The site on this Bacillales transcriptional regulator, a protein with an XRE-family helix-turn-helix domain, posed a problem of mixed chemistry. Aliphatic and aromatic side chains lay among charged ones, so a binder had to cover nonpolar surface without stranding polar groups away from water.

Target sequence: MEIHQRIRSYIQDNGMKFNYVAEKSGINTKRFYRLMNGESPISLEEYEKICTGLNVDPGYFFQEKFLVSKKLSVKSA

Starting minibinder, 70 residues: QNEVELSEQDAQAAMYAVIIFVRRALGKKLTKEKDKKIKEYAKEFKEELRENPSLVDSGREYAKEVVKKV

Here is the predicted structure of the unmutated complex.
Amino acid sequence: MEIHQRIRSYIQDNGMKFNYVAEKSGINTKRFYRLMNGESPISLEEYEKICTGLNVDPGYFFQEKFLVSKKLSVKSA
Amino acid sequence: QNEVELSEQDAQAAMYAVIIFVRRALGKKLTKEKDKKIKEYAKEFKEELRENPSLVDSGREYAKEVVKKV
């Protein structure tokens, strides 16, 4: 999974709306949708804003459950 | 060995995570000079990821070491 897919899945899994998260993050709503669709790369400032808006640690999306391909002895995903 | 496939965007976001984690750990102690060093260290982490993508989940530990250095 790409980084934008991990973020999108987190938002959806927590029952949040994209426009709400964009607002909490301080990111223009249309820009936010482009980021979540992978249409543009996420900048440093945008990634920081998103993590703050979601109240997650900046390393949250790099946990094993988000890795695209793994041989890290993950026993159940 | 790990077969983590890492796109350029993933490597860049992992670098960002290091920067942000260190910035937050420093809080009000953050200065422009320290932020410059933080970015340099994070860029080194990103370059290491290109050679060893399995390091992508080590960003938090890398950031902890950076906090000690700056």
């Amino acid at each position: 999974m790409e980084i934008h897919q991990r973020i999108r899945s987190y938002i959806q899994d927590n029952g949040m709306k994209f426009n709400y998260v964009a607002e909490k993050s301080g990111i223009n709503t249309k820009r936010f949708y482009r980021l979540m669709n992978g249409e543009s790369p996420i900048s440093l400032e945008e990634y920081e804003k998103i993590c703050t808006g979601l109240n997650v640690d900046p390393g949250y999306f790099f946990q094993e459950k988000f890795l695209v391909s793994k041989k890290l002895s993950v026993k159940s995903a | 060995q790990n077969e983590v496939e890492l796109s350029e965007q993933d490597a860049q976001a992992a670098m960002y995570a290091v920067i942000i984690f260190v910035r937050r750990a420093l809080g009000k102690k953050l200065t422009k000079e320290k932020d410059k060093k933080i970015k340099e260290y994070a860029k080194e982490f990103k370059e290491e990821l290109r050679e060893n993508p399995s390091l992508v989940d080590s960003g938090r530990e890398y950031a902890k070491e950076v906090v000690k250095k700056v």

The binder's first helix lay across target I3, L44, Y47, P58 and F62, while its third helix reached target D57 and F62. All structures and changes in binding described here were computed, and none was measured. Each variant was compared with the working design, the best one up to that point.

## Trial 1: positions 20 and 21

Changing I to M at position 20 and F to H at position 21 was expected to hurt badly. In the first helix, binder I20 had rested against target L44, Y47, E48 and P58, and binder F21 against P58. The variant could not be placed reliably, and neither edit could be blamed separately.

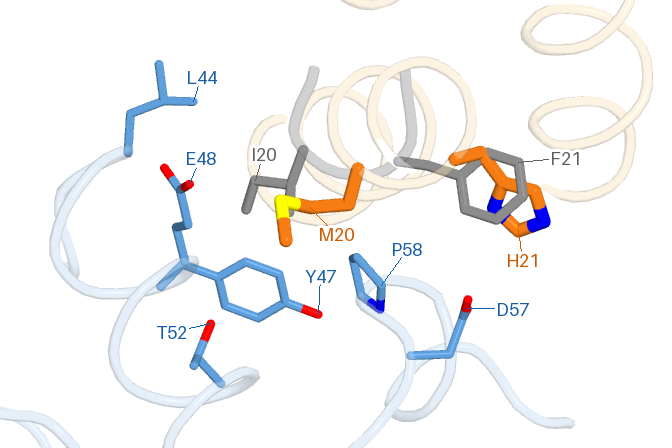
I to M at position 20 and F to H at position 21, with old side chains gray, new ones orange, and target residues including L44, Y47 and P58 blue. Dashes in these pictures mark polar contacts in a single prediction; the text follows the consensus of the predictions, so the two can differ.

## Trial 2: position 9

Q to K at position 9 was expected to make little difference. The glutamine, in the first helix, had only grazed target E2, I3 and H4. Lysine formed a salt bridge with E2, perhaps too exposed to water to add much, and was not kept.

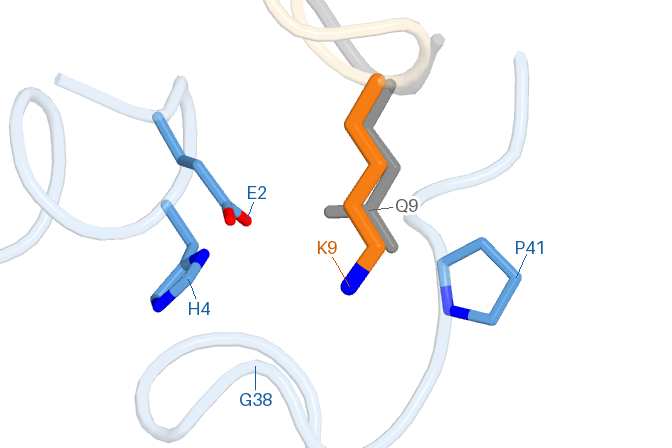
Q to K at position 9, beside target E2 and H4.

## Trial 3: position 17

A to F at position 17 was expected to hurt. The first-helix alanine had touched target P58. Phenylalanine also reached G59 and F62, and binder R24 gained a salt bridge with target E48. These added contacts did not explain the loss, though the ring may have crowded a tight space.

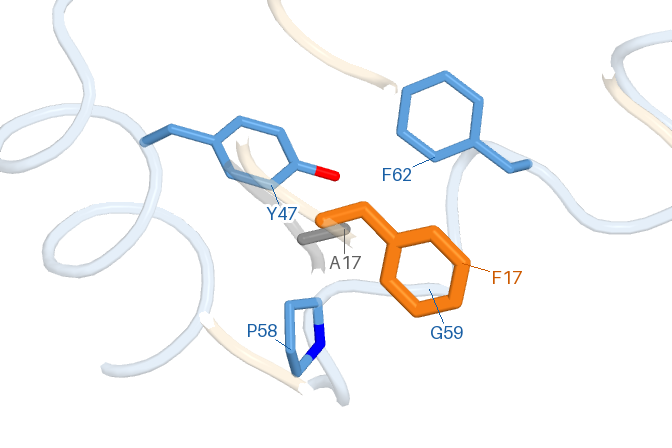
A to F at position 17, with target P58, G59 and F62.

## Trial 4: position 16

The edit of Y to R at position 16 was expected to hurt severely. The first-helix tyrosine had lain against target S43, L44 and Y47, whereas arginine left the binding orientation uncertain. A flexible, charged chain was probably a poor substitute for the ring.

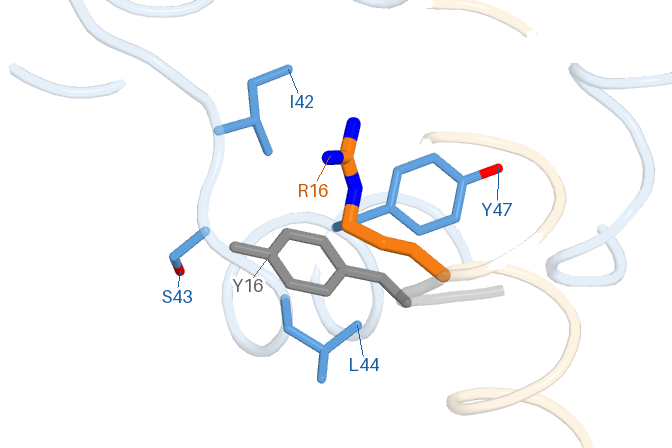
Y to R at position 16, near target S43, L44 and Y47.

## Trial 5: position 20

On its own, I to W at position 20 was expected to hurt greatly. No dependable complex emerged. Tryptophan was plausibly too bulky for the space that isoleucine had filled among target L44, Y47, E48 and P58.

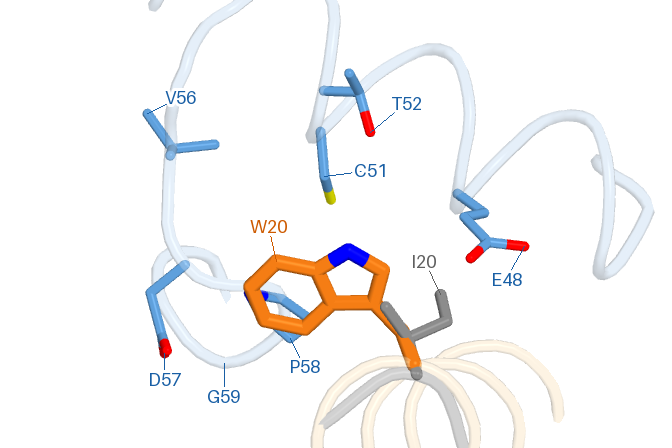
I to W at position 20, overlaid on the working design's pose beside target E48, C51, T52 and P58.

## Trial 6: positions 9 and 10

Together, Q to V at position 9 and D to W at position 10 were expected to hurt badly. Binder Q9 had made little contact, but D10 had hydrogen-bonded to the backbone of target I3 and paired with target R6. Losing those polar links may explain why the variant had no convincing placement, although the edits were not separated.

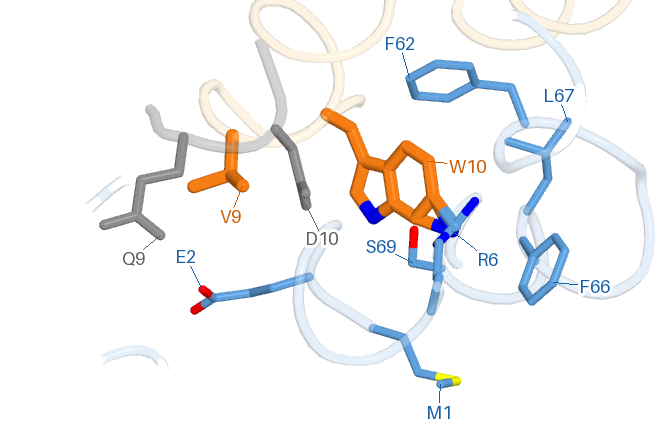
Q to V at position 9 and D to W at position 10, with target E2, R6 and F62.

## Trial 7: position 20

I to K at position 20 was expected to hurt sharply. The model no longer seated the binder with confidence, probably because lysine brought a charge into the largely nonpolar space around target L44, Y47 and P58. The starting sequence remained the working design.

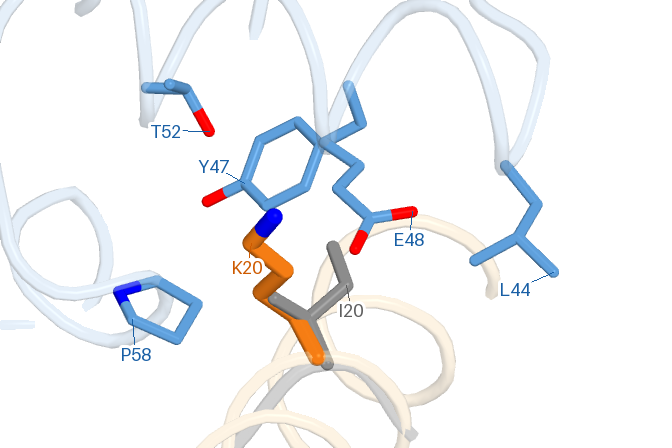
I to K at position 20, superimposed on the working design's pose among target L44, Y47, E48 and P58.

## Trial 8: position 57

D to F at position 57 was expected to help greatly. In the binder's third helix, aspartate had only brushed target F62. Phenylalanine lay against F62, Q63, E64, L67 and V68, apparently giving their nonpolar parts a suitable partner. Binder N2 also gained contact with target V68, and binder L6 and V56 with target L67. This variant became the working design.

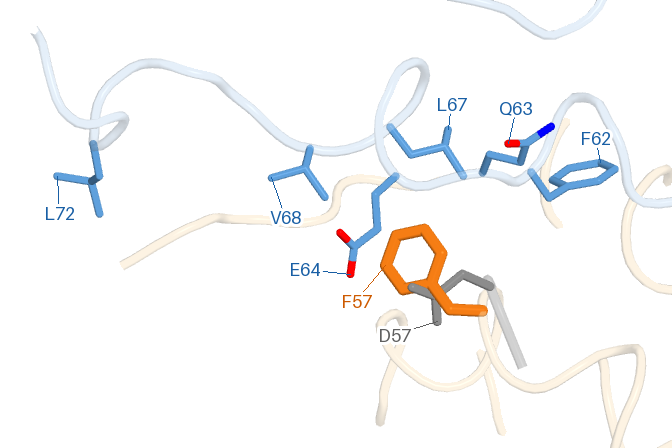
D to F at position 57, with target F62, Q63, E64, L67 and V68.

## Trial 9: positions 4 and 20

Combining V to M at position 4 with I to N at position 20 was expected to hurt severely. V4, in the binder's strand, had lightly touched target L67 and V68. The variant gave no trustworthy arrangement. Earlier results made the loss of binder I20 the likelier cause, without proving it.

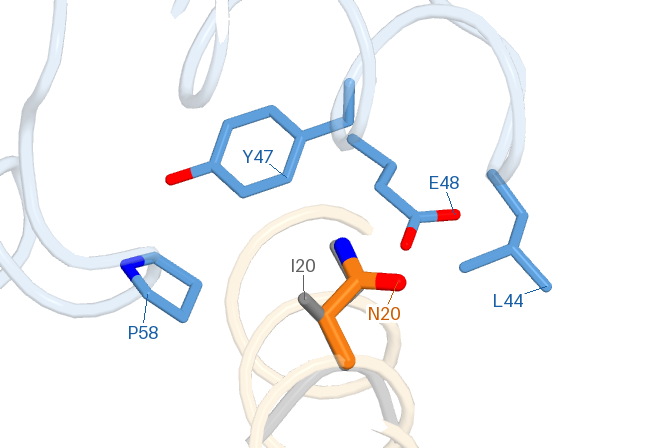
I to N at position 20, laid over the working design's pose near target L44, Y47 and P58.

## Trial 10: position 16

Y to F at position 16 was expected neither to help nor to hurt appreciably. Phenylalanine preserved the contacts with target S43, L44 and Y47, suggesting that the ring mattered more than its hydroxyl. The working design kept tyrosine.

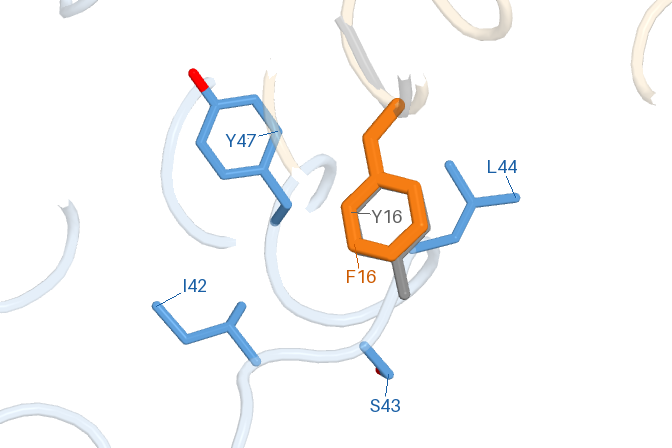
Y to F at position 16, beside target S43, L44 and Y47.

## Trial 11: position 20

Changing I to E at position 20 was expected to hurt badly. Isoleucine's packing gave way to an uncertain placement. A carboxylate would probably be costly to bury here, and target E48 may have repelled it.

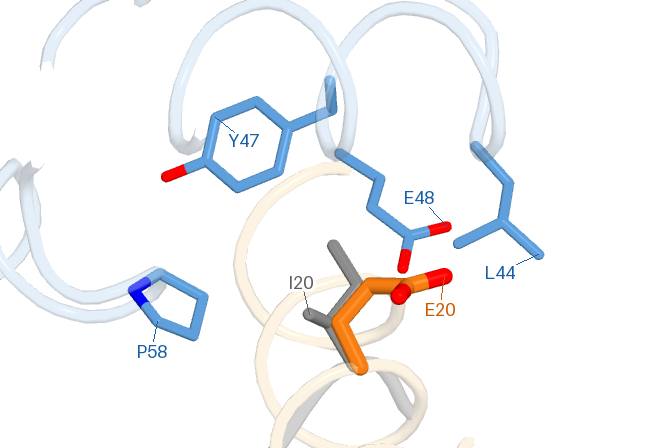
I to E at position 20, overlaid on the working design's pose with target L44, Y47, E48 and P58.

## Trial 12: positions 3 and 21

E to Y at position 3 and F to Q at position 21 were jointly expected to help. In the binder's strand, tyrosine retained the backbone hydrogen bond to target S69 and added packing against S69 and K71. Glutamine kept the contact with target P58 and added a hydrogen bond to target D57. Either could have supplied the gain, and both were carried forward.

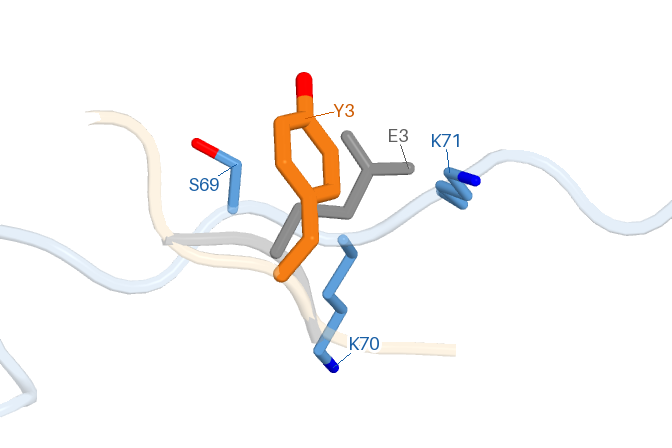
E to Y at position 3, alongside target S69, K70 and K71.

## Trial 13: positions 20 and 24

As a pair, I to Q at position 20 and R to E at position 24 were expected to hurt severely. They removed the first helix's well-packed isoleucine and the arginine that had hydrogen-bonded to target T52, leaving no reliable complex. Lost packing and a new negative charge near target E48 could both have contributed.

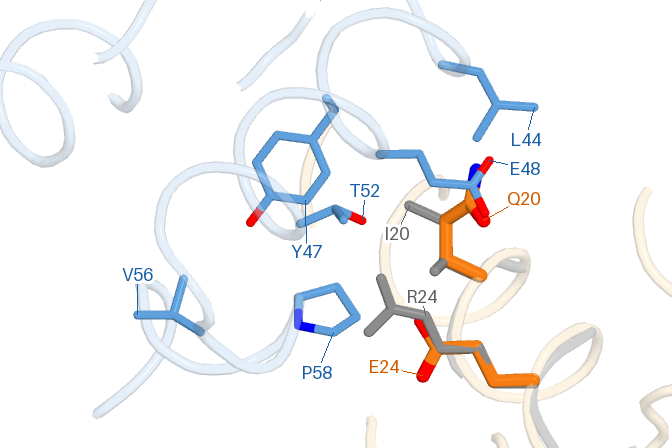
I to Q at position 20 and R to E at position 24, superimposed on the working design's pose near target L44, E48 and T52.

## Trial 14: position 4

V to T at position 4 was expected to hurt. Valine had only skimmed target L67 and V68, and threonine made no lasting contact. Binder Q1 lost its backbone hydrogen bond to target K71, and binder Y3 lost its bond and packing with target S69. The more polar side chain seemed to loosen the strand pairing.

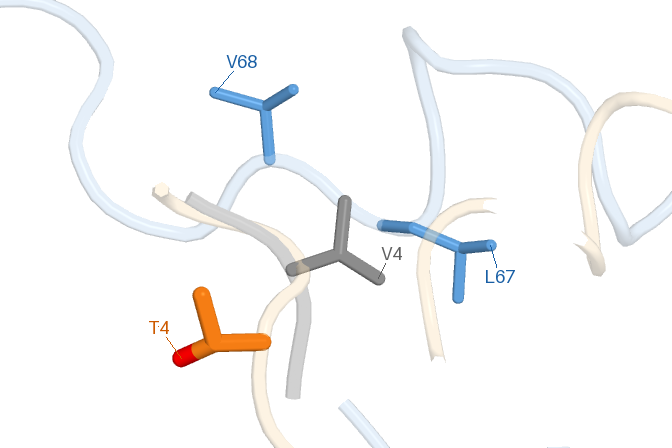
V to T at position 4, with target L67 and V68.

## Trial 15: positions 3 and 57

Y to F at position 3, made with F to Y at position 57, was expected to hurt. Binder F3 lost the contacts with target S69 and scarcely reached K71. Binder Y57 kept target Q63, E64 and L67 but lost F62 and V68. Binder Q1's bond to target K71 and binder L6's contact with target L67 also disappeared. One hydroxyl had been removed and another added, and either could have been responsible.

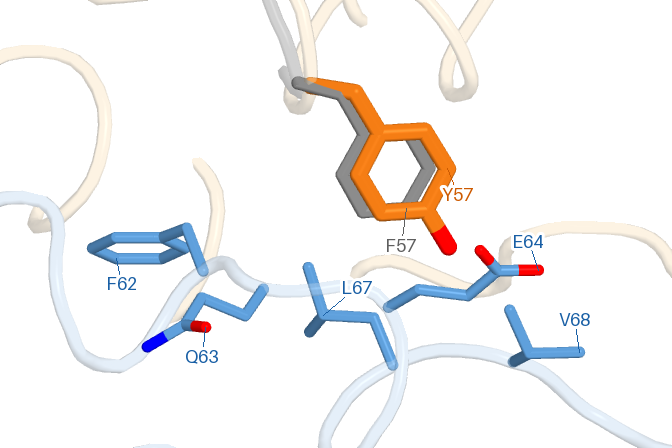
F to Y at position 57, among target F62, Q63, E64, L67 and V68.

## Trial 16: position 14

The edit of A to W at position 14 was expected to hurt greatly. Alanine, in the first helix, had touched target F62, and tryptophan also reached G59. However, binder F57 parted from target F62, binder L6 from target L67, and binder Q21 lost its bond to target D57. The large ring probably displaced more useful contacts.

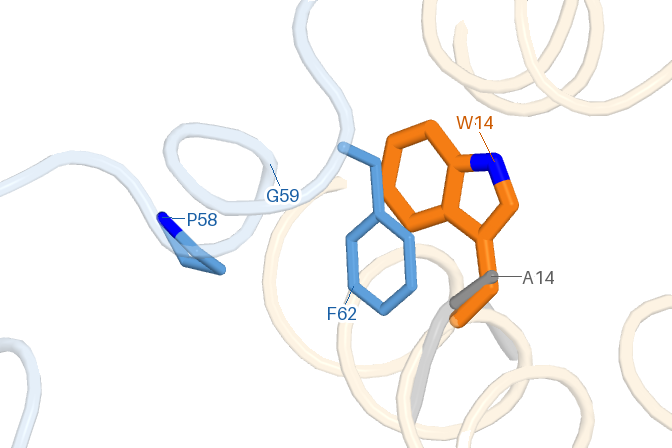
A to W at position 14, near target P58, G59 and F62.

## Trial 17: position 13

A to H at position 13 was expected to help. The first-helix alanine had contacted target I3 and F62. Histidine also reached I42 and Y47 and hydrogen-bonded to the I42 backbone, apparently filling spare room while satisfying a polar group. Binder E5 gained a backbone bond with target L67, and binder Q9 settled against target I3. Hydrogen bonds from binder S7 to target E2 and binder D10 to target I3 were lost, but so was a close approach between the like charges of D10 and E2. The edit was kept.

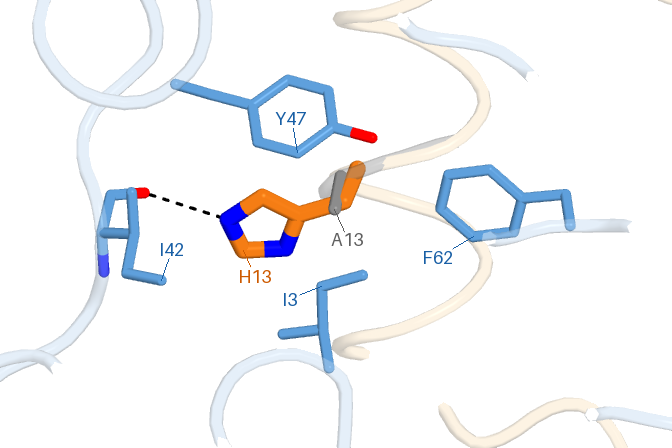
A to H at position 13, with target I3, I42, Y47 and F62.

## The design and its interface

The best design overall carried Y3, H13, Q21 and F57. It was predicted to bind far better than the start, with a confidently modelled interface.

Final sequence: QNYVELSEQDAQHAMYAVIIQVRRALGKKLTKEKDKKIKEYAKEFKEELRENPSLVFSGREYAKEVVKKV

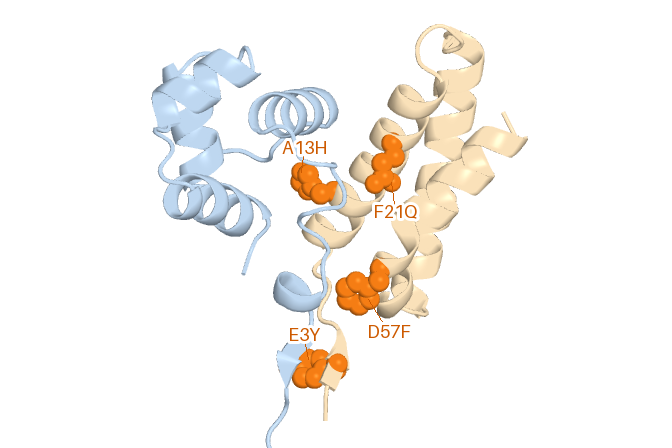
The whole final complex, with the target pale blue, the binder pale orange and side chains differing from the start as orange spheres.

In the binder's first helix, the predictions favored isoleucine at 20 and an aromatic ring at 16, both against target L44, with histidine at 13 reaching the backbone of target I42. In the third helix they favored phenylalanine at 57, over target F62, L67 and V68. The binder's strand did best with valine at 4 and its backbone paired along target L67 to K71. Support for tyrosine at 3, aspartate at 10, glutamine at 21 and arginine at 24 came only from combined edits.

The predictions argued against charge or great bulk at binder position 20, arginine at 16, threonine at 4, and large rings replacing the alanines at 14 and 17. They favored side chains matched to the room and polarity available, since added contacts alone did not ensure a gain.